# Side-chain substitutions in a minibinder against a DUF3006 protein

The target, a DUF3006 domain-containing protein from Bacillaceae: MNKYTVDRFEGNLVILLKKGDESIQKELSKEYFPDELQEGDIVRKYTKNGNFRYEVLAEETKNRKTTADNLLEKIKRKNNTEEGD

The starting binder, 89 residues long: MKFKYSFPFSEFKIKLDRVARKGKKKGVEISPDVVEQLKSLIELYGSPKVFIKALEKAKNEGGEIFKIAYDALSKSPFFRRLKAELERR

Here is the predicted structure of the unmutated complex.
Amino acid sequence: MNKYTVDRFEGNLVILLKKGDESIQKELSKEYFPDELQEGDIVRKYTKNGNFRYEVLAEETKNRKTTADNLLEKIKRKNNTEEGD
Amino acid sequence: MKFKYSFPFSEFKIKLDRVARKGKKKGVEISPDVVEQLKSLIELYGSPKVFIKALEKAKNEGGEIFKIAYDALSKSPFFRRLKAELERR
């Protein structure tokens, strides 16, 4: 599994956390990533002509955020049940 | 020292185990299922920073469960550090 989550930016560095194993962190220059990289993006390493880069898995990123937001809304509704929603 | 953010997922989950007790002290019943759902949010967002942003928004929208969870997490030095980064904007 070679997928990572963009956690944050520190200057020119992108901080990555391995998806499924948070104990593994990488710090890589922004030059290995697309210009429009955001926190929460899921990225994958790929190799082209002996050089590696990272690409954003846009659909997986969107689907994960939607799933997380839906669960957050589900918890929110439990808060409001007694108010007669 | 384990300050390289590989630590915050586990620490946050440990702090969230206190949510039911904190809720009971405030007269709010929080089931074990809800505690596990809160832990699942950490994994689903995949980042401590992204998770804290979402939690803070939910807390500000008036969710009592999220206020209690936010308070439990605020005892973590990692949480305080990440919150300070968010407030620099």
């Amino acid at each position: 599994m070679n997928k990572y989550t963009v956690d944050r930016f520190e200057g020119n560095l992108v901080i990555l956390l391995k998806k499924g194993d948070e104990s593994i962190q990488k710090e890589l220059s922004k030059e290995y990533f697309p210009d429009e990289l955001q926190e929460g993006d899921i990225v994958r390493k790929y190799t082209k002509n002996g050089n590696f880069r990272y690409e954003v898995l846009a659909e997986e990123t969107k689907n994960r955020k939607t799933t997380a937001d839906n669960l957050l809304e589900k918890i929110k509704r439990k808060n409001n049940t007694e108010e007669g929603d | 020292m384990k300050f390289k953010y590989s630590f915050p997922f586990s620490e946050f989950k440990i702090k969230l185990d206190r949510v039911a007790r904190k809720g009971k002290k405030k007269g709010v019943e929080i089931s074990p299922d809800v505690v596990e759902q809160l832990k699942s949010l950490i994994e689903l967002y995949g980042s401590p920073k992204v998770f804290i942003k979402a939690l803070e928004k939910a807390k500000n929208e008036g969710g009592e469960i999220f206020k209690i969870a936010y308070d439990a997490l605020s005892k973590s030095p990692f949480f305080r550090r990440l919150k300070a980064e968010l407030e620099r904007r």

The site combined a hydrophobic helical face of the target (A68, L71, L72, I75) with a more polar patch around its D7, R8, E22 and E39. Binder helix 2 lay against that face, while helix 3 and the N-terminal loop reached the patch. All structures and outcomes here were computed, not measured. Each step altered the baseline, meaning the best binder so far.

## Step 1: S47T + P48L

Binder S47 hydrogen-bonded to target D7, and P48, starting helix 3, rested on target L17. The pair seemed inconsequential for predicted binding, so the baseline stayed. T47 lay against target T5 and D7 without the hydrogen bond, and L48 found no steady partner, suggesting that neither original interaction was essential.

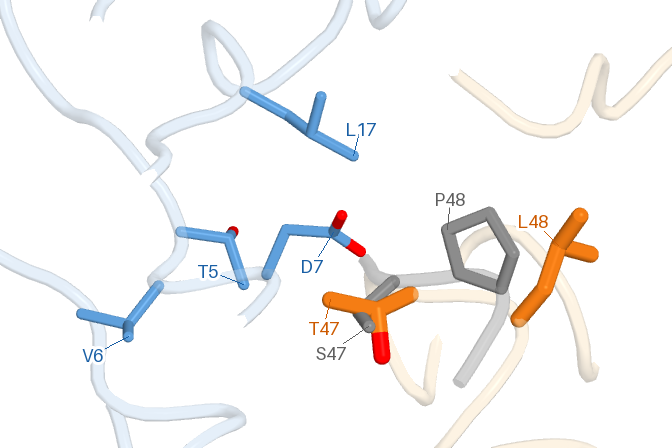
S47T + P48L near target T5, D7 and L17, with old side chains gray, new ones orange and target residues blue. These views use one predicted model apiece and draw its polar contacts as dashes; the discussion ignores those that don't recur across predictions.

## Step 2: Q37R + L38V

In helix 2, Q37 touched target L71 and I75 and hydrogen-bonded to target K78; L38 also met I75. Put simply, the modelled binder stuck far less tightly, and the pair was dropped. Both new residues still reached I75, but R37 put a positive charge beside K78. Repulsion was a plausible cause, though the shorter valine may have contributed.

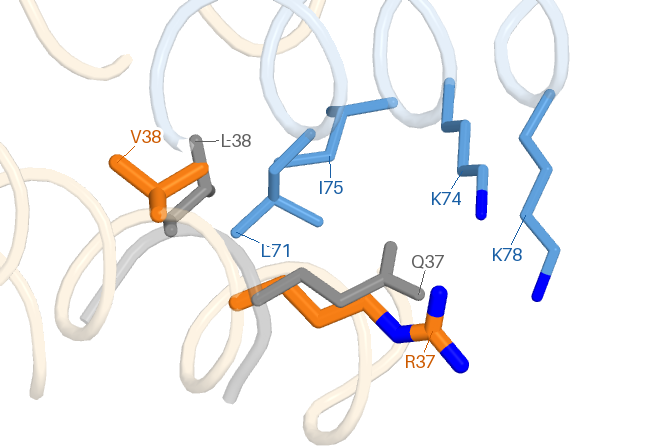
Q37R + L38V beside target L71, I75 and K78.

## Step 3: S40D + V50A

S40 in helix 2 grazed target L71, and V50 in helix 3 leaned on target E39. With these substitutions, predicted binding weakened sharply, and neither was kept. D40 still only grazed L71, while A50 lost E39. Lost packing or a charge near the hydrophobic face could have been responsible.

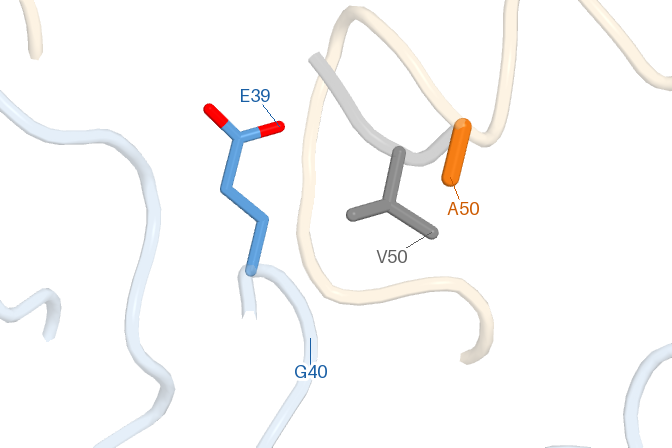
V50A near target E39 and G40.

## Step 4: L41N + G46L + E64L

L41 sat amid target A68, L71, L72 and I75. Loop residue G46 brushed target T5, L17 and R64, and E64 in helix 4 brushed target N79. Modeling suggested a large loss of affinity, and the set was discarded. No reliable pose emerged. A polar amide would suit L41's greasy surroundings poorly, but replacing glycine could also have strained the loop.

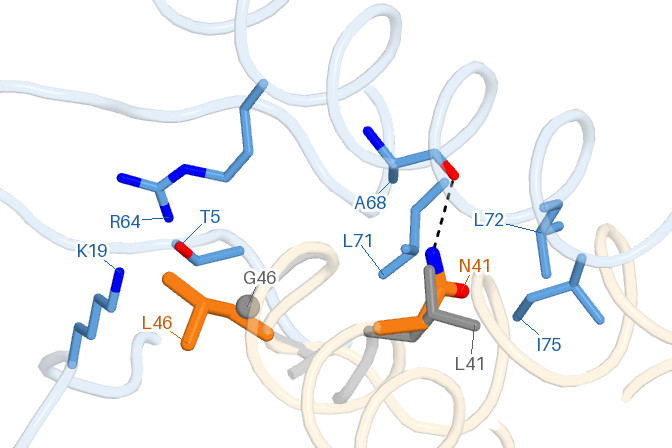
L41N + G46L, with target T5, R64 and the face from A68 to I75.

## Step 5: S6A + L44I + F66N

S6 skimmed target E22, S23 and Q25. L44 in helix 2 contacted target T67, A68 and L71, while F66 in helix 4 covered target L72, I75 and K76. The combination appeared strongly unfavorable to predicted binding and was rejected. A6 had no steady partner, I44 traded L71 for target R64, and N66 made only glancing contact. Thinner coverage of the target helix at several points may have added up.

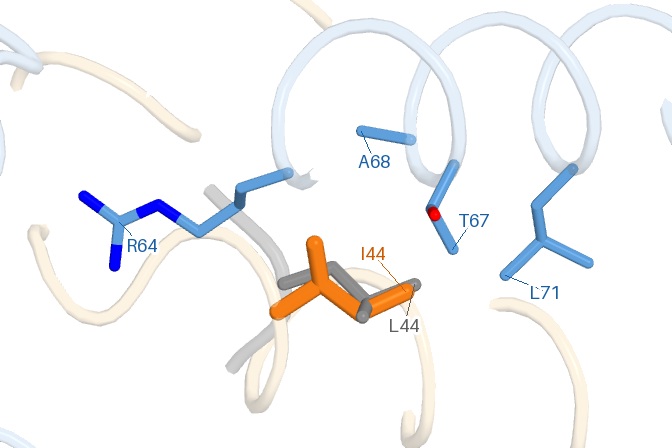
L44I against target R64, T67, A68 and L71.

## Step 6: S6L + P48H

S6 lay at the fringe of the interface, and P48 rested on target L17. This binder was predicted to stick more tightly and became the baseline. L6 made no steady contact, but H48 hydrogen-bonded to target D7 through both side chain and backbone, while binder S47 switched to D7's backbone. Proline has no backbone NH to donate, and histidine offers that plus a polar ring. This probably helped, although P48H was never tested alone.

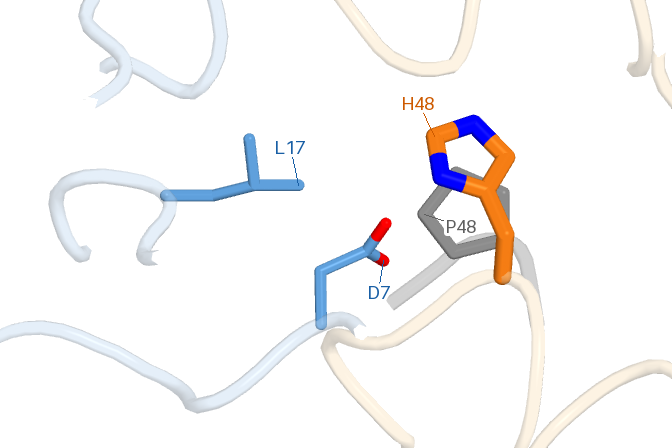
P48H beside target D7 and L17.

## Step 7: H48R + E61I

H48 engaged target D7, and E61 in helix 3 formed a salt bridge with target K76. With this pair, computed binding weakened, so the baseline stood. R48 made a salt bridge to D7 but also approached target R8, and I61 barely reached K76. Repulsion from R8 or the lost K76 bridge may have outweighed the new ion pair.

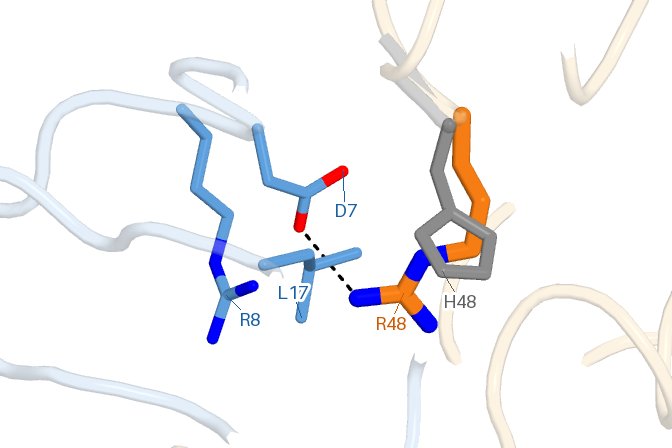
H48R near target D7 and R8.

## Step 8: E56L + F66A

E56 in helix 3 had no steady partner, whereas F66 covered target L72, I75 and K76. Modeling suggested that the binder retained its affinity, and the baseline was unchanged. Neither new residue held a target contact, though binder A58 now met K76. The contacts did not really explain this tolerance, but the ring appeared dispensable in this setting.

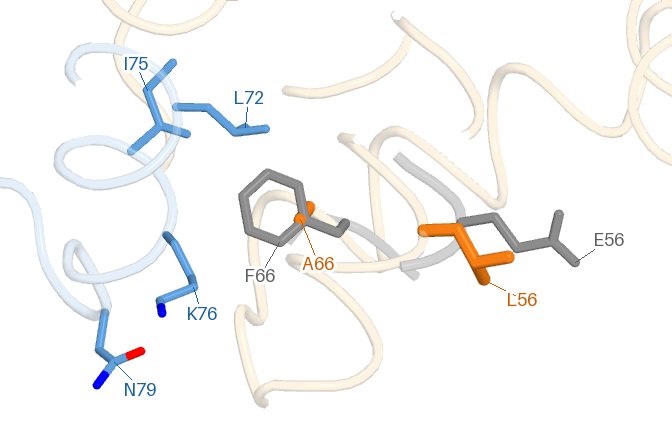
E56L + F66A, with target L72, I75, K76 and N79.

## Step 9: F3Y + K49V + G63N

Loop residues F3 and G63 had no steady partners. K49 in helix 3 lay against target R8 and formed a salt bridge with target E39. Together the substitutions seemed favorable to predicted binding, and all were carried forward.

Y3 settled on target I24, and N63 hydrogen-bonded to the backbone of target K76. V49 gave up the bridge but still touched R8 and E39, and binder Y5 gained hydrogen bonds to target R8 and Q25. New contacts at the edges and less positive charge beside R8 could each have helped.

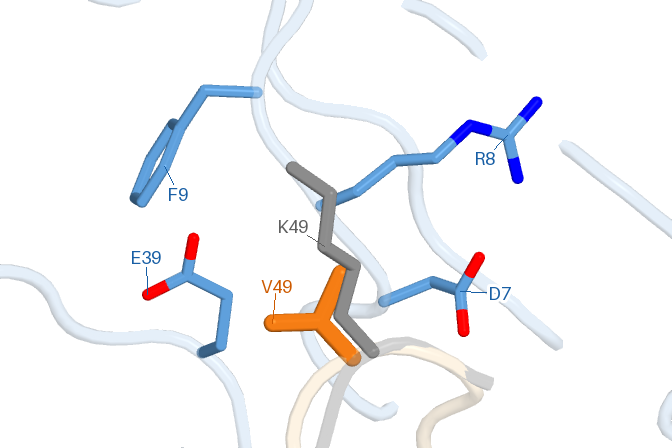
K49V near target R8 and E39.

## Step 10: Q37M + F66Q

Q37 touched target I75 and hydrogen-bonded to K78; F66 covered target L72, I75 and K76. Put simply, the predicted grip became much looser, and the pair was dropped. M37 spread across target L71, K74, I75 and K78 without the hydrogen bond, while Q66 barely reached L72 and K76. Since that bond also vanished harmlessly in step 1, a polar group at 66 facing hydrophobic surface was a reasonable suspect.

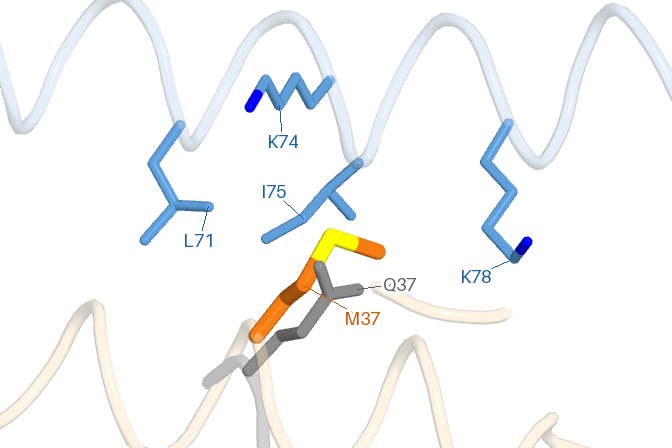
Q37M along target L71, K74, I75 and K78.

## Step 11: Y3L + R21F + H48F

Y3 rested on target I24, loop residue R21 had no steady partner, and H48 bonded to target D7. With these substitutions, modelled binding weakened, and none was kept. L3 left I24, and F21 found no partner. F48 kept the backbone bond and reached target L17, but its ring could not hydrogen-bond to D7. The losses at 3 and 48 may both have mattered.

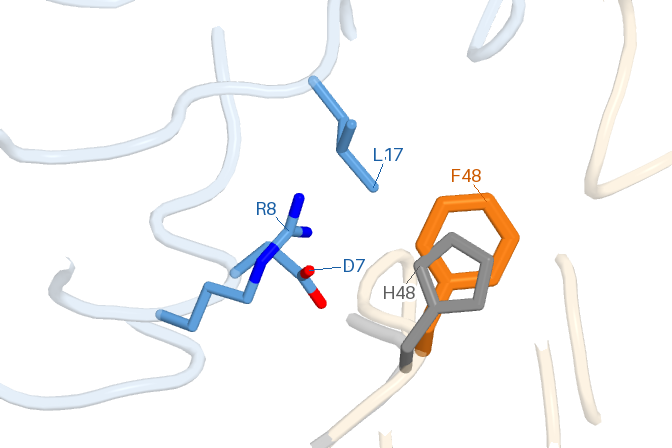
H48F among target D7, R8 and L17.

## Step 12: M1N + F9K + V34T

M1 lay on target Y4, I24 and K26, binder F9 on target L17 and E22, and V34 in helix 2 grazed target I75 and K78. Modeling suggested that affinity was about unchanged, so the baseline remained. N1 and K9 disengaged, and binder Y5 lost its bonds to target R8 and Q25. However, T34 hydrogen-bonded to K78, and binder Y3 gained target L13, Q25 and E27, perhaps compensating.

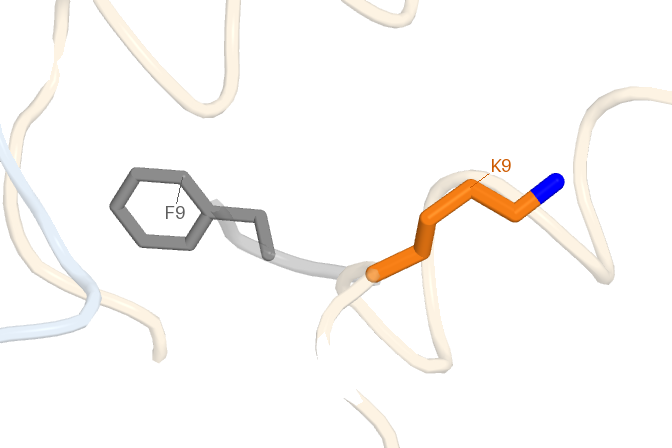
F9K, with the old binder laid onto the new pose and no target residue close enough to draw.

## Step 13: V49R + F66V

V49 touched target R8 and E39, and F66 covered target L72, I75 and K76. The pair appeared unfavorable to predicted binding and was set aside. R49 restored the E39 salt bridge but returned positive charge to R8's neighborhood, while V66 only skimmed L72 and K76. Alanine had been tolerated at 66, so smaller size alone was an incomplete explanation.

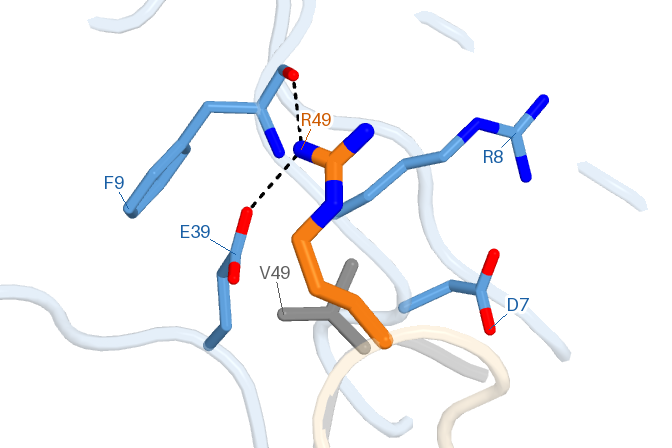
V49R near target R8 and E39.

## Step 14: P8K + R89N

P8 rested on target E22, and the C-terminal R89 formed a salt bridge with target E39. The altered binder was predicted to stick less tightly and was not adopted. Neither replacement held a contact, even though lysine might have paired with E22. The missing bridge or a more flexible N-terminal loop could account for the decline.

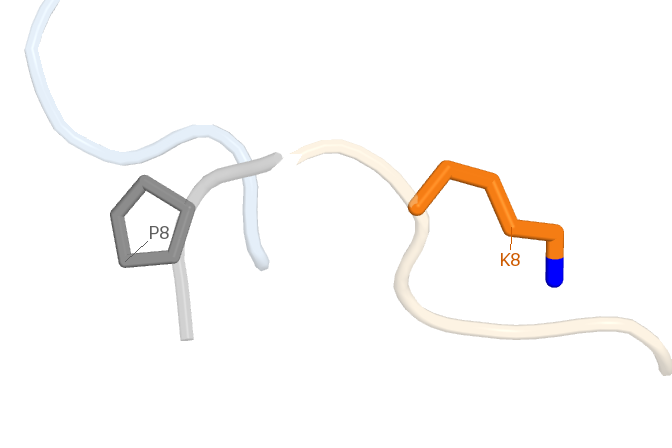
P8K, with the old binder laid onto the new pose and no target residue close enough to draw.

## Step 15: F9Y + S31N + L41F

Binder F9 touched target L17 and E22, loop residue S31 brushed target N80, and L41 sat amid target A68, L71, L72 and I75. With this set, predicted binding fell steeply, and the baseline stood. The pose shifted: Y9 lost L17, N31 brushed target N79, and F41 lost A68. Because step 12 tolerated losing F9's contacts, a poor fit of the bulky ring at 41 seemed the likelier cause.

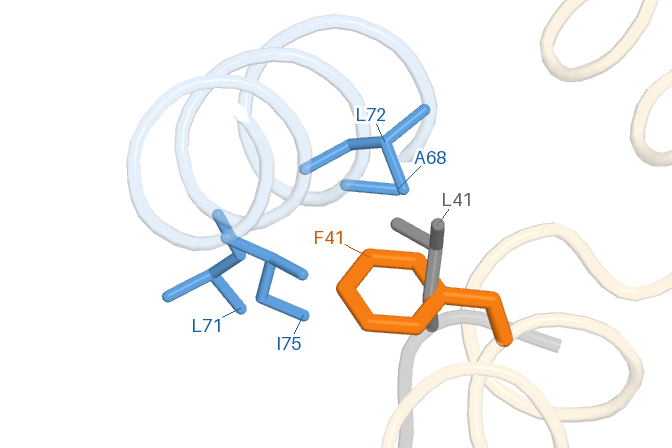
L41F against target A68, L71, L72 and I75.

## Step 16: M1I + V34I + F66L

M1 lay on target Y4, I24 and K26, V34 grazed target I75 and K78, and F66 covered target L72, I75 and K76. Modeling suggested that the binder lost affinity, and the set was rejected. I1 left its partners and I34 met K78, while both L66 and binder L41 lost I75. Poorer burial of I75 may have contributed.

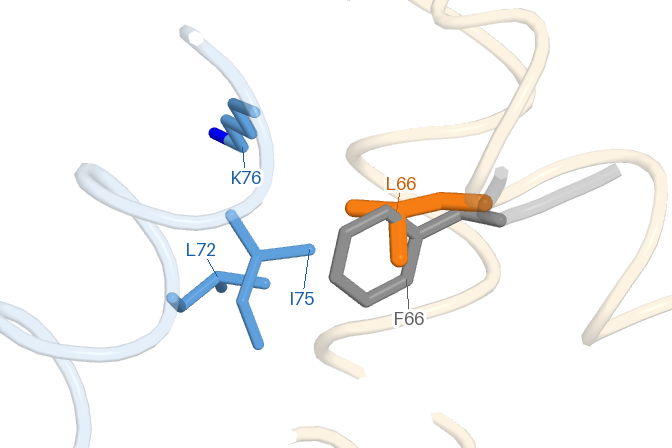
F66L beside target L72, I75 and K76.

## The resulting design

The best design came from step 9 and carried F3Y + S6L + P48H + K49V + G63N. It had a confidently modelled interface and was predicted to bind far better than the start.

Its sequence: MKYKYLFPFSEFKIKLDRVARKGKKKGVEISPDVVEQLKSLIELYGSHVVFIKALEKAKNEGNEIFKIAYDALSKSPFFRRLKAELERR

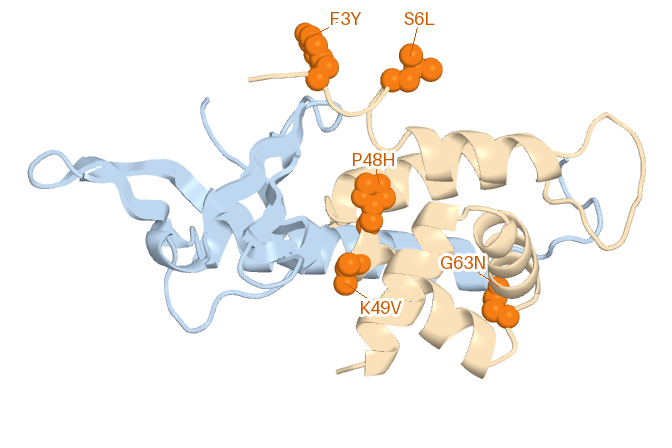
The final complex, with the target pale blue, the binder pale orange and side chains that differ from the start as orange spheres.

## What this target wants

Substitutions always came in groups, so these preferences are inferences. The predictions favored aliphatic coverage of the target's A68–I75 face by binder L38, L41 and L44. Leucine at 41 looked especially important, since sets containing asparagine or phenylalanine there fared much worse. Phenylalanine at 66 extended this cover; alanine was tolerated once, but amides accompanied large predicted losses.

At the polar patch, the predictions favored histidine at 48, bonding to target D7, and valines at 49 and 50 against target E39. Around the edges, the best binder placed Y3 on target I24, Q37 by K78, E61 and N63 by K76, and R89 by E39. Binder positions 1 and 9 looked more negotiable.

The recurring thing to avoid was positive charge beside the target's own: at 37 near K78, and at 48 or 49 near R8, even where it created a salt bridge.